# Mutating a minibinder against a bacterial isomerase

The target was (4S)-4-hydroxy-5-phosphonooxypentane-2,3-dione isomerase from Pseudomonadota.

Target sequence: MFAVVVTFEIEQERMEEFLPAMQANARQSLAQEPGCHQFDVCTDPSRPAEVFLYELYSDAAAFAEHLDSAHFKTFDRVVAPMIRAKTVSTYSKVVQ

Starting binder: QRKLSPEQQDEFIEEQAENLLKFVKIAKRSGESDKDLEEFLKSILEDSPKGRKLFEKFKKLVKQ

Co-folded model of the target and the binder:
């Protein structure tokens, strides 16, 4: 398994637009990418501008295929103006 | 390279219809071309019976 951990800081006035887009992206990856095994979209009311993702892929190549997918590319273009900050960390060793 | 059967895809589409609608409206306001947005929707919706029906609804929305 290959883990991808993402933290976003989103323009708070855009959060109502960002979350449905992110939820659609997550569900499309789970439905259409054989190498996507988990895609959690996490929020916390105490941090209303923060979105946390936990993603699991078969390997790094499967994550590269996610980044190259048509649904991700469209999603990424649309939400880019909504994002104040984004941090991505990857982990090639996952014990479950 | 689809992970789900057409029946399973129909179930996901039903669950996601509201989110896809919201996304289409946002994408259109963001300046995505009608053609690119139609191809995006086609790639997600065309391969299942309920998806094709929803695709026809969303095509009208894109052209507005």
């Amino acid at each position: 398994m290959f883990a991808v951990v993402v933290t976003f800081e989103i323009e708070q006035e855009r959060m109502e637009e960002f979350l449905p887009a992110m939820q659609a992206n997550a569900r499309q990856s789970l439905a259409q990418e054989p190498g996507c095994h988990q895609f959690d979209v996490c929020t916390d009311p105490s941090r209303p501008a923060e979105v946390f993702l936990y993603e699991l892929y078969s390997d790094a190549a499967a994550f590269a295929e996610h980044l190259d997918s048509a649904h991700f590319k469209t999603f990424d273009r649309v939400v880019a103006p909504m994002i104040r900050a984004k941090t991505v960390s990857t982990y090639s060793k996952v014990v479950q | 390279q689809r992970k789900l059967s057409p029946e399973q895809q129909d179930e996901f589409i039903e669950e996601q219809a509201e989110n896809l609608l919201k996304f289409v409206k946002i994408a259109k306001r963001s300046g995505e071309s009608d053609k690119d947005l139609e191809e995006f929707l086609k790639s997600i919706l065309e391969d299942s019976p309920k998806g094709r029906k929803l695709f026809e609804k969303f095509k009208k929305l894109v052209k507005q």

All structures and binding effects here came from computer predictions, not laboratory measurements.

## 1. Positions 9 and 12

Mutating Q to F at position 9 and F to L at position 12 left predicted binding about the same. Neither the starting binder nor this first-helix mutant could be placed reliably on the target. The start remained the current lead.

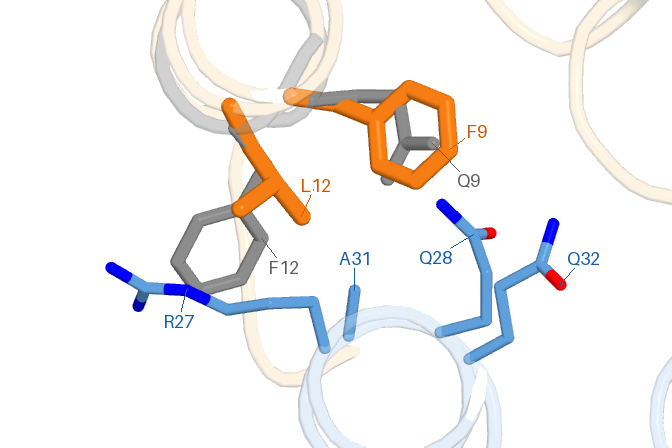
Q to F at position 9 and F to L at position 12, with old side chains gray, new ones orange, and target R27, Q28, A31 and Q32 blue. These views use one predicted model apiece and draw its polar contacts as dashes; a bond that most other predictions lack is treated as absent in the text.

## 2. Positions 9 and 44

Predicted affinity after Q to V at position 9 and I to Q at position 44: reduced. The second helix lost a hydrophobic side chain, but without a trustworthy pose, contacts could not explain the decline.

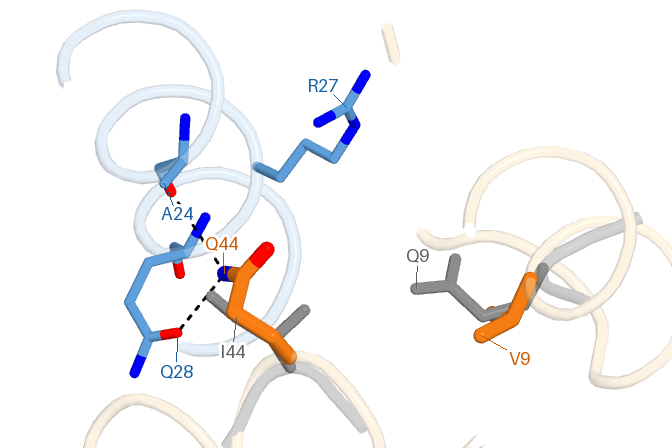
Q to V at position 9 and I to Q at position 44, with target A24, R27 and Q28.

## 3. Position 41

Bearing L to F at position 41, the binder was predicted to bind about as strongly as before. A larger, aromatic side chain on the second helix left its placement uncertain.

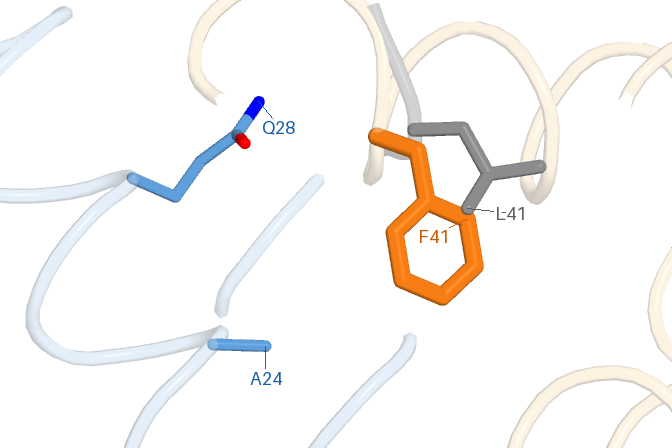
L to F at position 41, with target A24 and Q28.

## 4. Positions 16 and 40

The computed verdict on Q to D at position 16 with F to Q at position 40: improved binding. A credible pose emerged, with the negatively charged D16 forming a salt bridge to target R27. Binder Q40 hydrogen-bonded to target Q28 and T74 and rested against H71. Either mutation could have driven the gain, and the pair became the current lead.

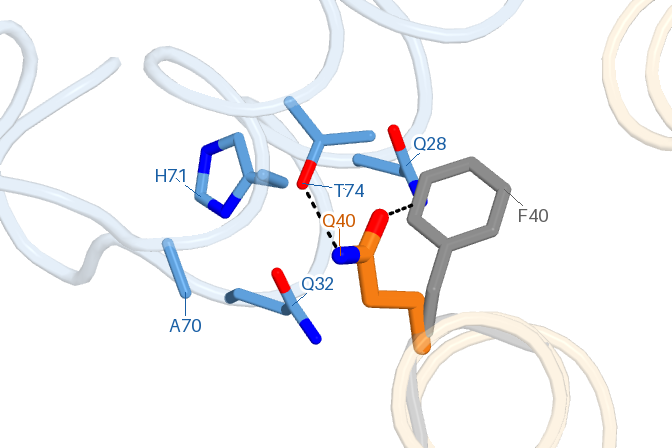
F to Q at position 40, with target Q28, H71 and T74.

## 5. Position 32

The mutant with E to Q at position 32 came out as a weaker predicted binder. Loop residue E32 had lain against target T74 and formed a salt bridge with R77. Glutamine is similar in size but neutral, and the pose became uncertain, suggesting that the charge mattered.

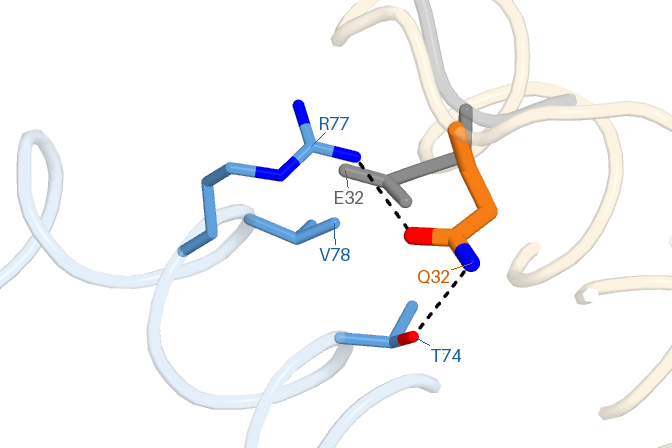
E to Q at position 32, with target T74, R77 and V78.

## 6. Positions 16 and 40

Modelled affinity following D to Q at position 16 and Q to Y at position 40 turned out roughly unchanged. Q16 touched target R27 without a salt bridge, while Y40 met target H71 and T74 without hydrogen bonds. New packing, including binder L4 and F12 against target A31, may have compensated. The current lead stayed.

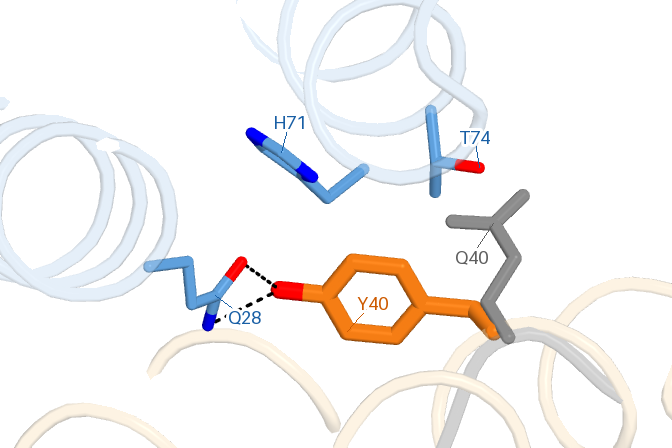
Q to Y at position 40, with target Q28, H71 and T74.

## 7. Position 27

The thing to know about A to V at position 27 is that it greatly weakened the predicted interaction. A27, on the first helix, had only grazed target V78. With valine there was no dependable pose, perhaps because its branched side chain lacked room.

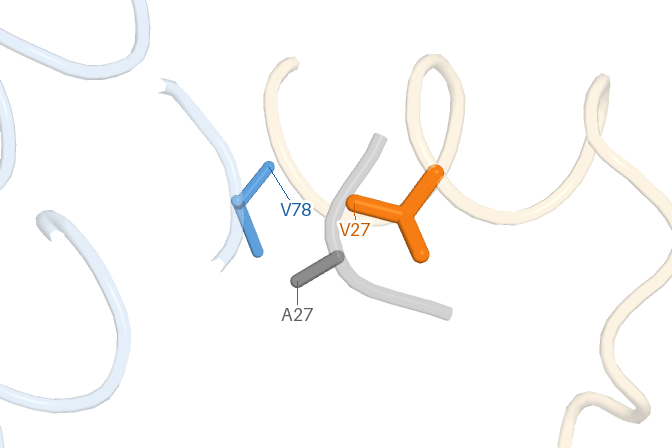
A to V at position 27, with target V78.

## 8. Positions 38 and 41

Expected affinity after E to I at position 38 and L to F at position 41: improved. Position 38 made no lasting target contact either way, but F41 reached target Q28, which leucine had not. Binder R29 also gained a salt bridge to target E17. F41 alone had made little difference in the starting binder, so credit remained unclear. Both mutations joined the current lead.

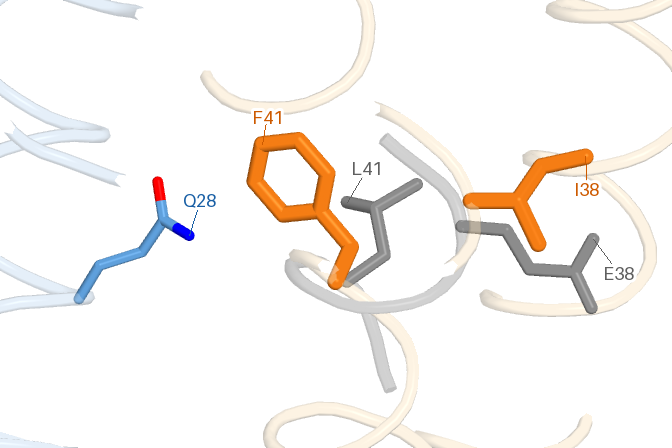
E to I at position 38 and L to F at position 41, with target Q28.

## 9. Position 57

With K to R at position 57, the binder was predicted to bind more strongly and became the current lead. Neither side chain at this third-helix position touched the target consistently, so contacts did not explain the gain.

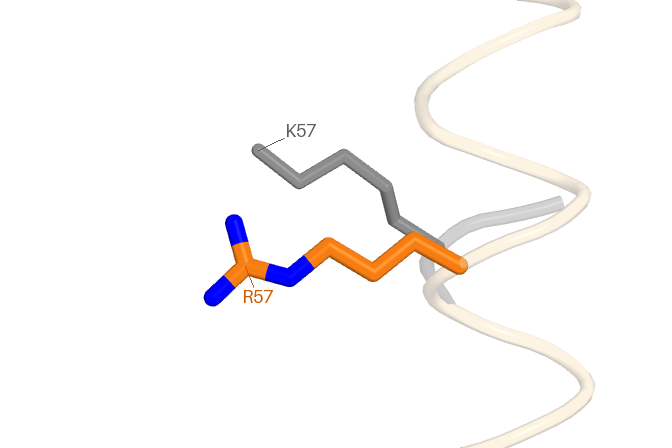
K to R at position 57, with no target residue nearby.

## 10. Position 45

The modelled verdict on L to F at position 45: greatly improved binding. Neither residue engaged the target directly, yet binder A27, F41 and S43 gained packing against target V78, H71 and A31, respectively. The larger ring may have adjusted how the helices sat together. This mutant became the current lead.

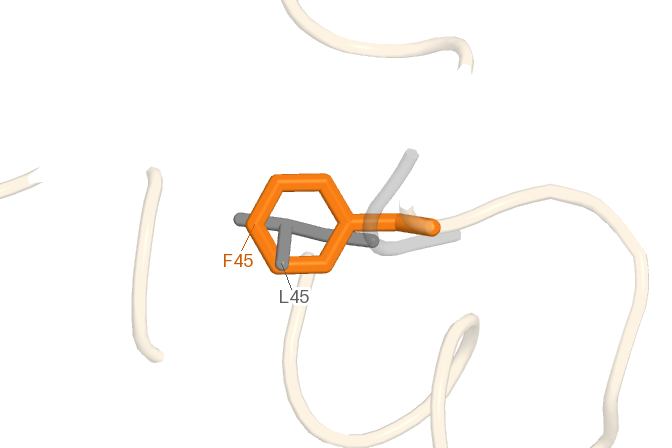
L to F at position 45, with no target residue nearby.

## 11. Position 1

Changing Q to S at position 1 gave a poorer predicted binder. Serine preserved the binder's backbone hydrogen bonds to target F39 and D40, but lost glutamine's side-chain bonds to target Q23, R27 and the F39 backbone. It was probably too short to reach them.

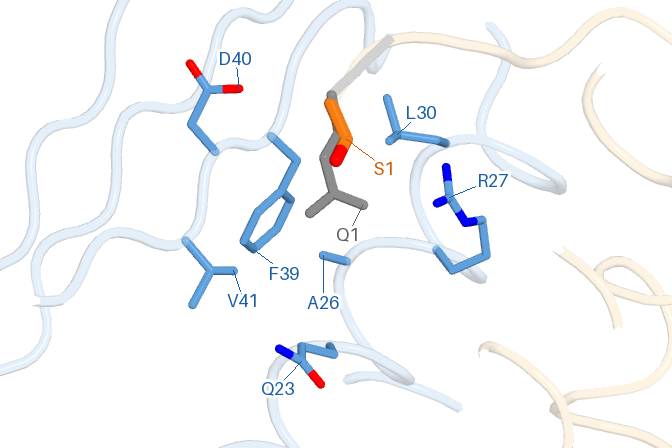
Q to S at position 1, with target Q23, R27, F39 and D40.

## 12. Positions 16 and 37

Computed affinity following D to E at position 16 and L to E at position 37 turned out far lower. D16 had paired with target R27, and L37 had brushed target T74, but the mutant had no reliable placement. Either the longer acid or the charge replacing leucine could have been responsible.

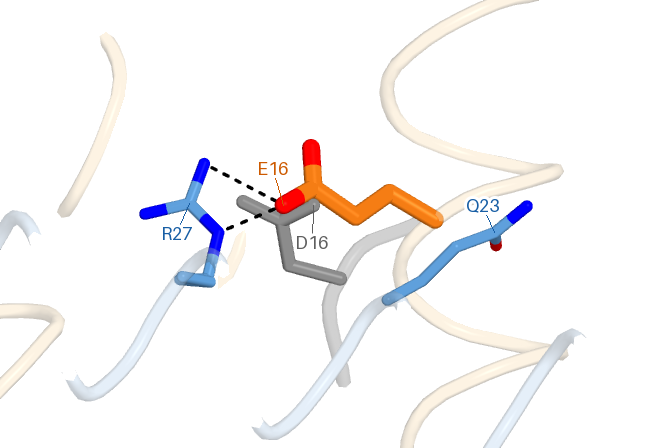
D to E at position 16, with target Q23 and R27.

## 13. Position 23

Mutating F to Y at position 23 made little difference to predicted binding. F23 had nestled among target A21, T74, F75 and V78. Tyrosine kept A21 and V78, added A24 and hydrogen-bonded to the F75 backbone. However, binder I26 and A27 lost hydrophobic contacts, possibly cancelling the benefit. The current lead kept phenylalanine.

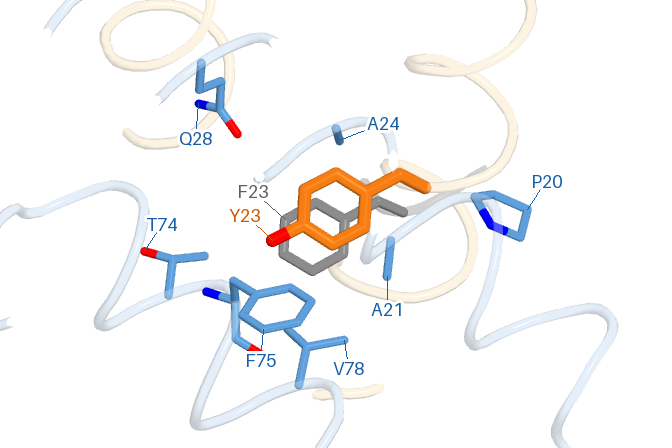
F to Y at position 23, with target A21, A24, F75 and V78.

## 14. Positions 22 and 26

Predicted affinity after K to A at position 22 and I to L at position 26: reduced. A22 only skimmed target P20, where lysine had packed. L26 retained target E17 but lost V78 and M82, suggesting that this hydrophobic patch preferred isoleucine's shape, although neither mutation was tested alone.

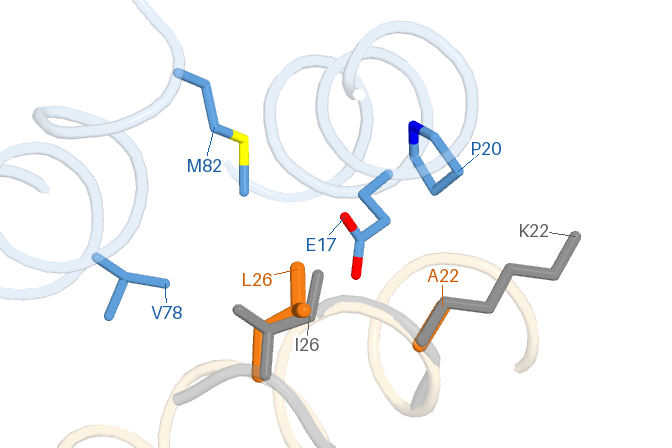
K to A at position 22 and I to L at position 26, with target E17, P20, V78 and M82.

## 15. Positions 2 and 4

Carrying R to N at position 2 and L to F at position 4, the binder was expected to bind far less strongly. N2 lacked arginine's hydrogen bond to target Q38. F4 extended leucine's contact with target R27 to L30 and A31, but binder Q1 lost hydrogen bonds to target Q23, R27 and F39. The extra packing apparently could not make up for a loosened N-terminus.

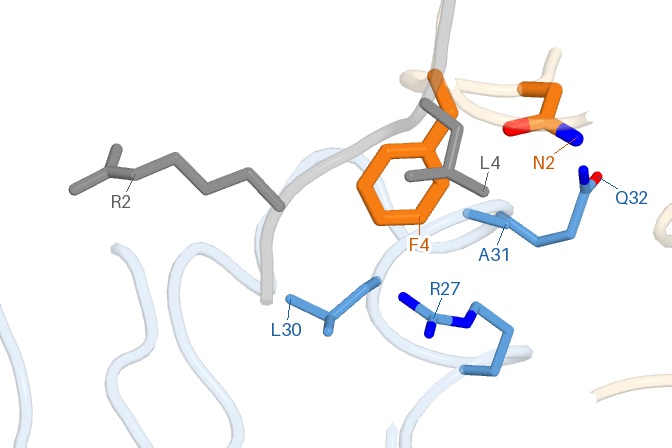
R to N at position 2 and L to F at position 4, with target R27, L30, A31 and Q32.

## 16. Position 19

The predicted verdict on N to Y at position 19: much weaker binding. Tyrosine kept asparagine's contact with target P20 and added Q23, but binder A27, Q40 and S43 lost their packing against target V78, H71 and A31. The bulky ring may have nudged both helices out of position.

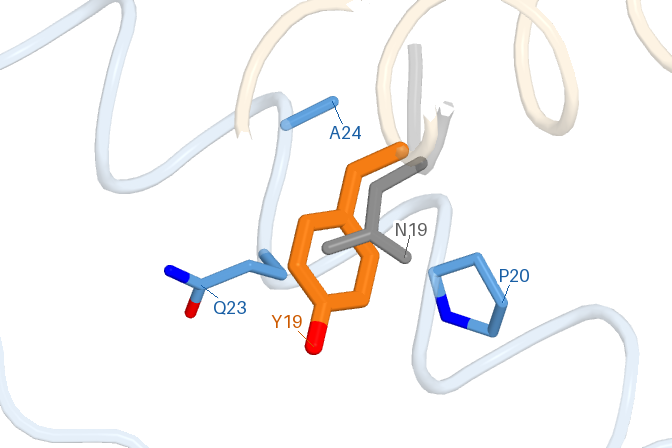
N to Y at position 19, with target P20, Q23 and A24.

## 17. Position 12

The mutant with F to G at position 12 was modelled as a far weaker binder. F12 had only lightly touched target R27, and glycine made no stable contact. Packing by binder A27, Q40 and S43 also suffered, perhaps because flexible glycine destabilized the first helix.

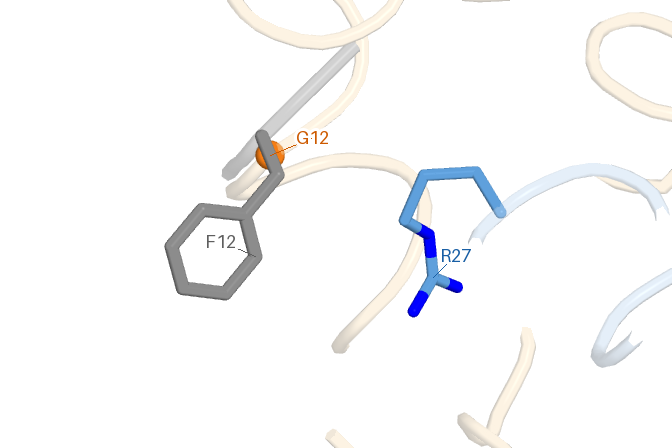
F to G at position 12, with target R27.

## 18. Position 26

Expected affinity following I to R at position 26 turned out much lower. Arginine kept target V78 and formed a salt bridge with E17, but lost M82 and approached the target's positively charged R14. Repulsion and poorer hydrophobic packing plausibly outweighed the new bridge.

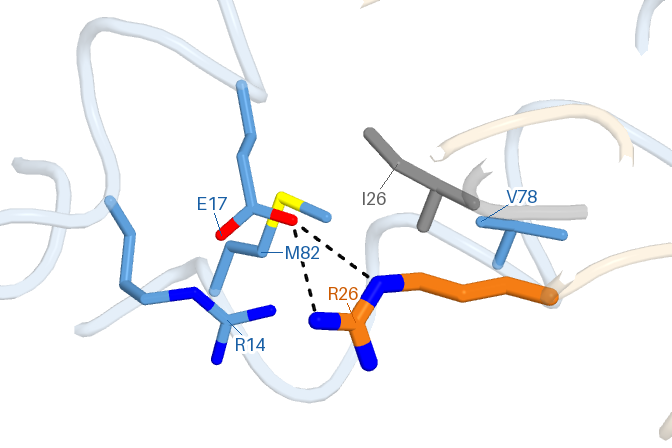
I to R at position 26, with target R14, E17, V78 and M82.

## 19. Positions 12 and 22

Together, F to M at position 12 and K to A at position 22 sharply weakened the predicted interaction. M12 still grazed target R27 and A22 still met target P20, so local contacts explained little. Farther away, binder Q1 lost hydrogen bonds to target Q23, R27 and F39, suggesting an indirect effect of one or both mutations.

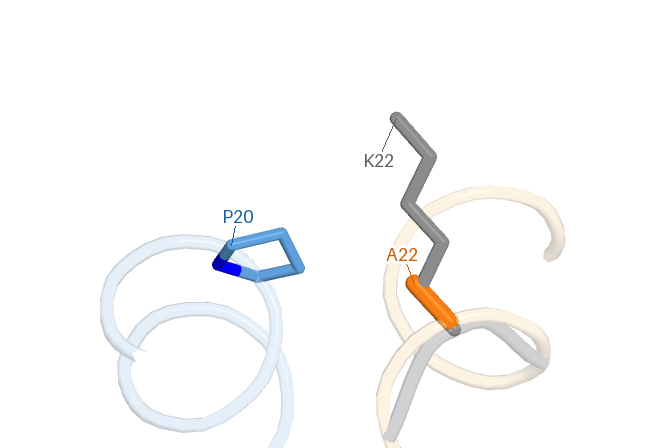
K to A at position 22, with target P20.

## What this target wants from a binder

The best design was mutant 10, predicted to bind far better than the start, with a confidently modelled interface. It carried the new residues D16, I38, Q40, F41, F45 and R57.

Final binder: QRKLSPEQQDEFIEEDAENLLKFVKIAKRSGESDKDLIEQFKSIFEDSPKGRKLFERFKKLVKQ

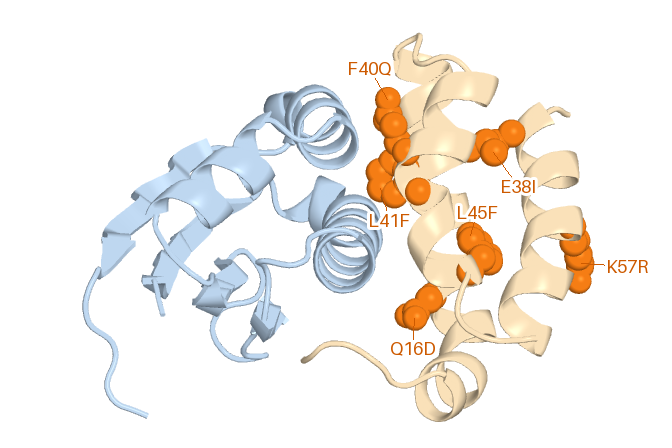
The final complex, with the target pale blue, the binder pale orange and mutated side chains as orange spheres.

The predictions favored a hydrophobic center on the binder's first helix: an aromatic ring at 23, isoleucine at 26 and a small alanine at 27, gathered around target V78. Complementary charges flanked it, with binder E32, R29 and D16 pairing with target R77, E17 and R27, respectively. The D16 bridge was dispensable in a mutant that also carried Y40.

At the N-terminus, the models favored long polar side chains, with binder Q1 and R2 hydrogen-bonding to the target strand around Q38 and F39. On the second helix, Q40 offered an amide and F41 a ring to the surface around target Q28 and H71. F45 and R57 improved predicted binding without direct contact, so positions outside the interface also mattered.

The predictions disfavored a short side chain at 1, glycine at 12, added bulk at 19 or 27, positive charge at 26 and loss of charge at 32. A new local contact often failed to help when established contacts elsewhere disappeared.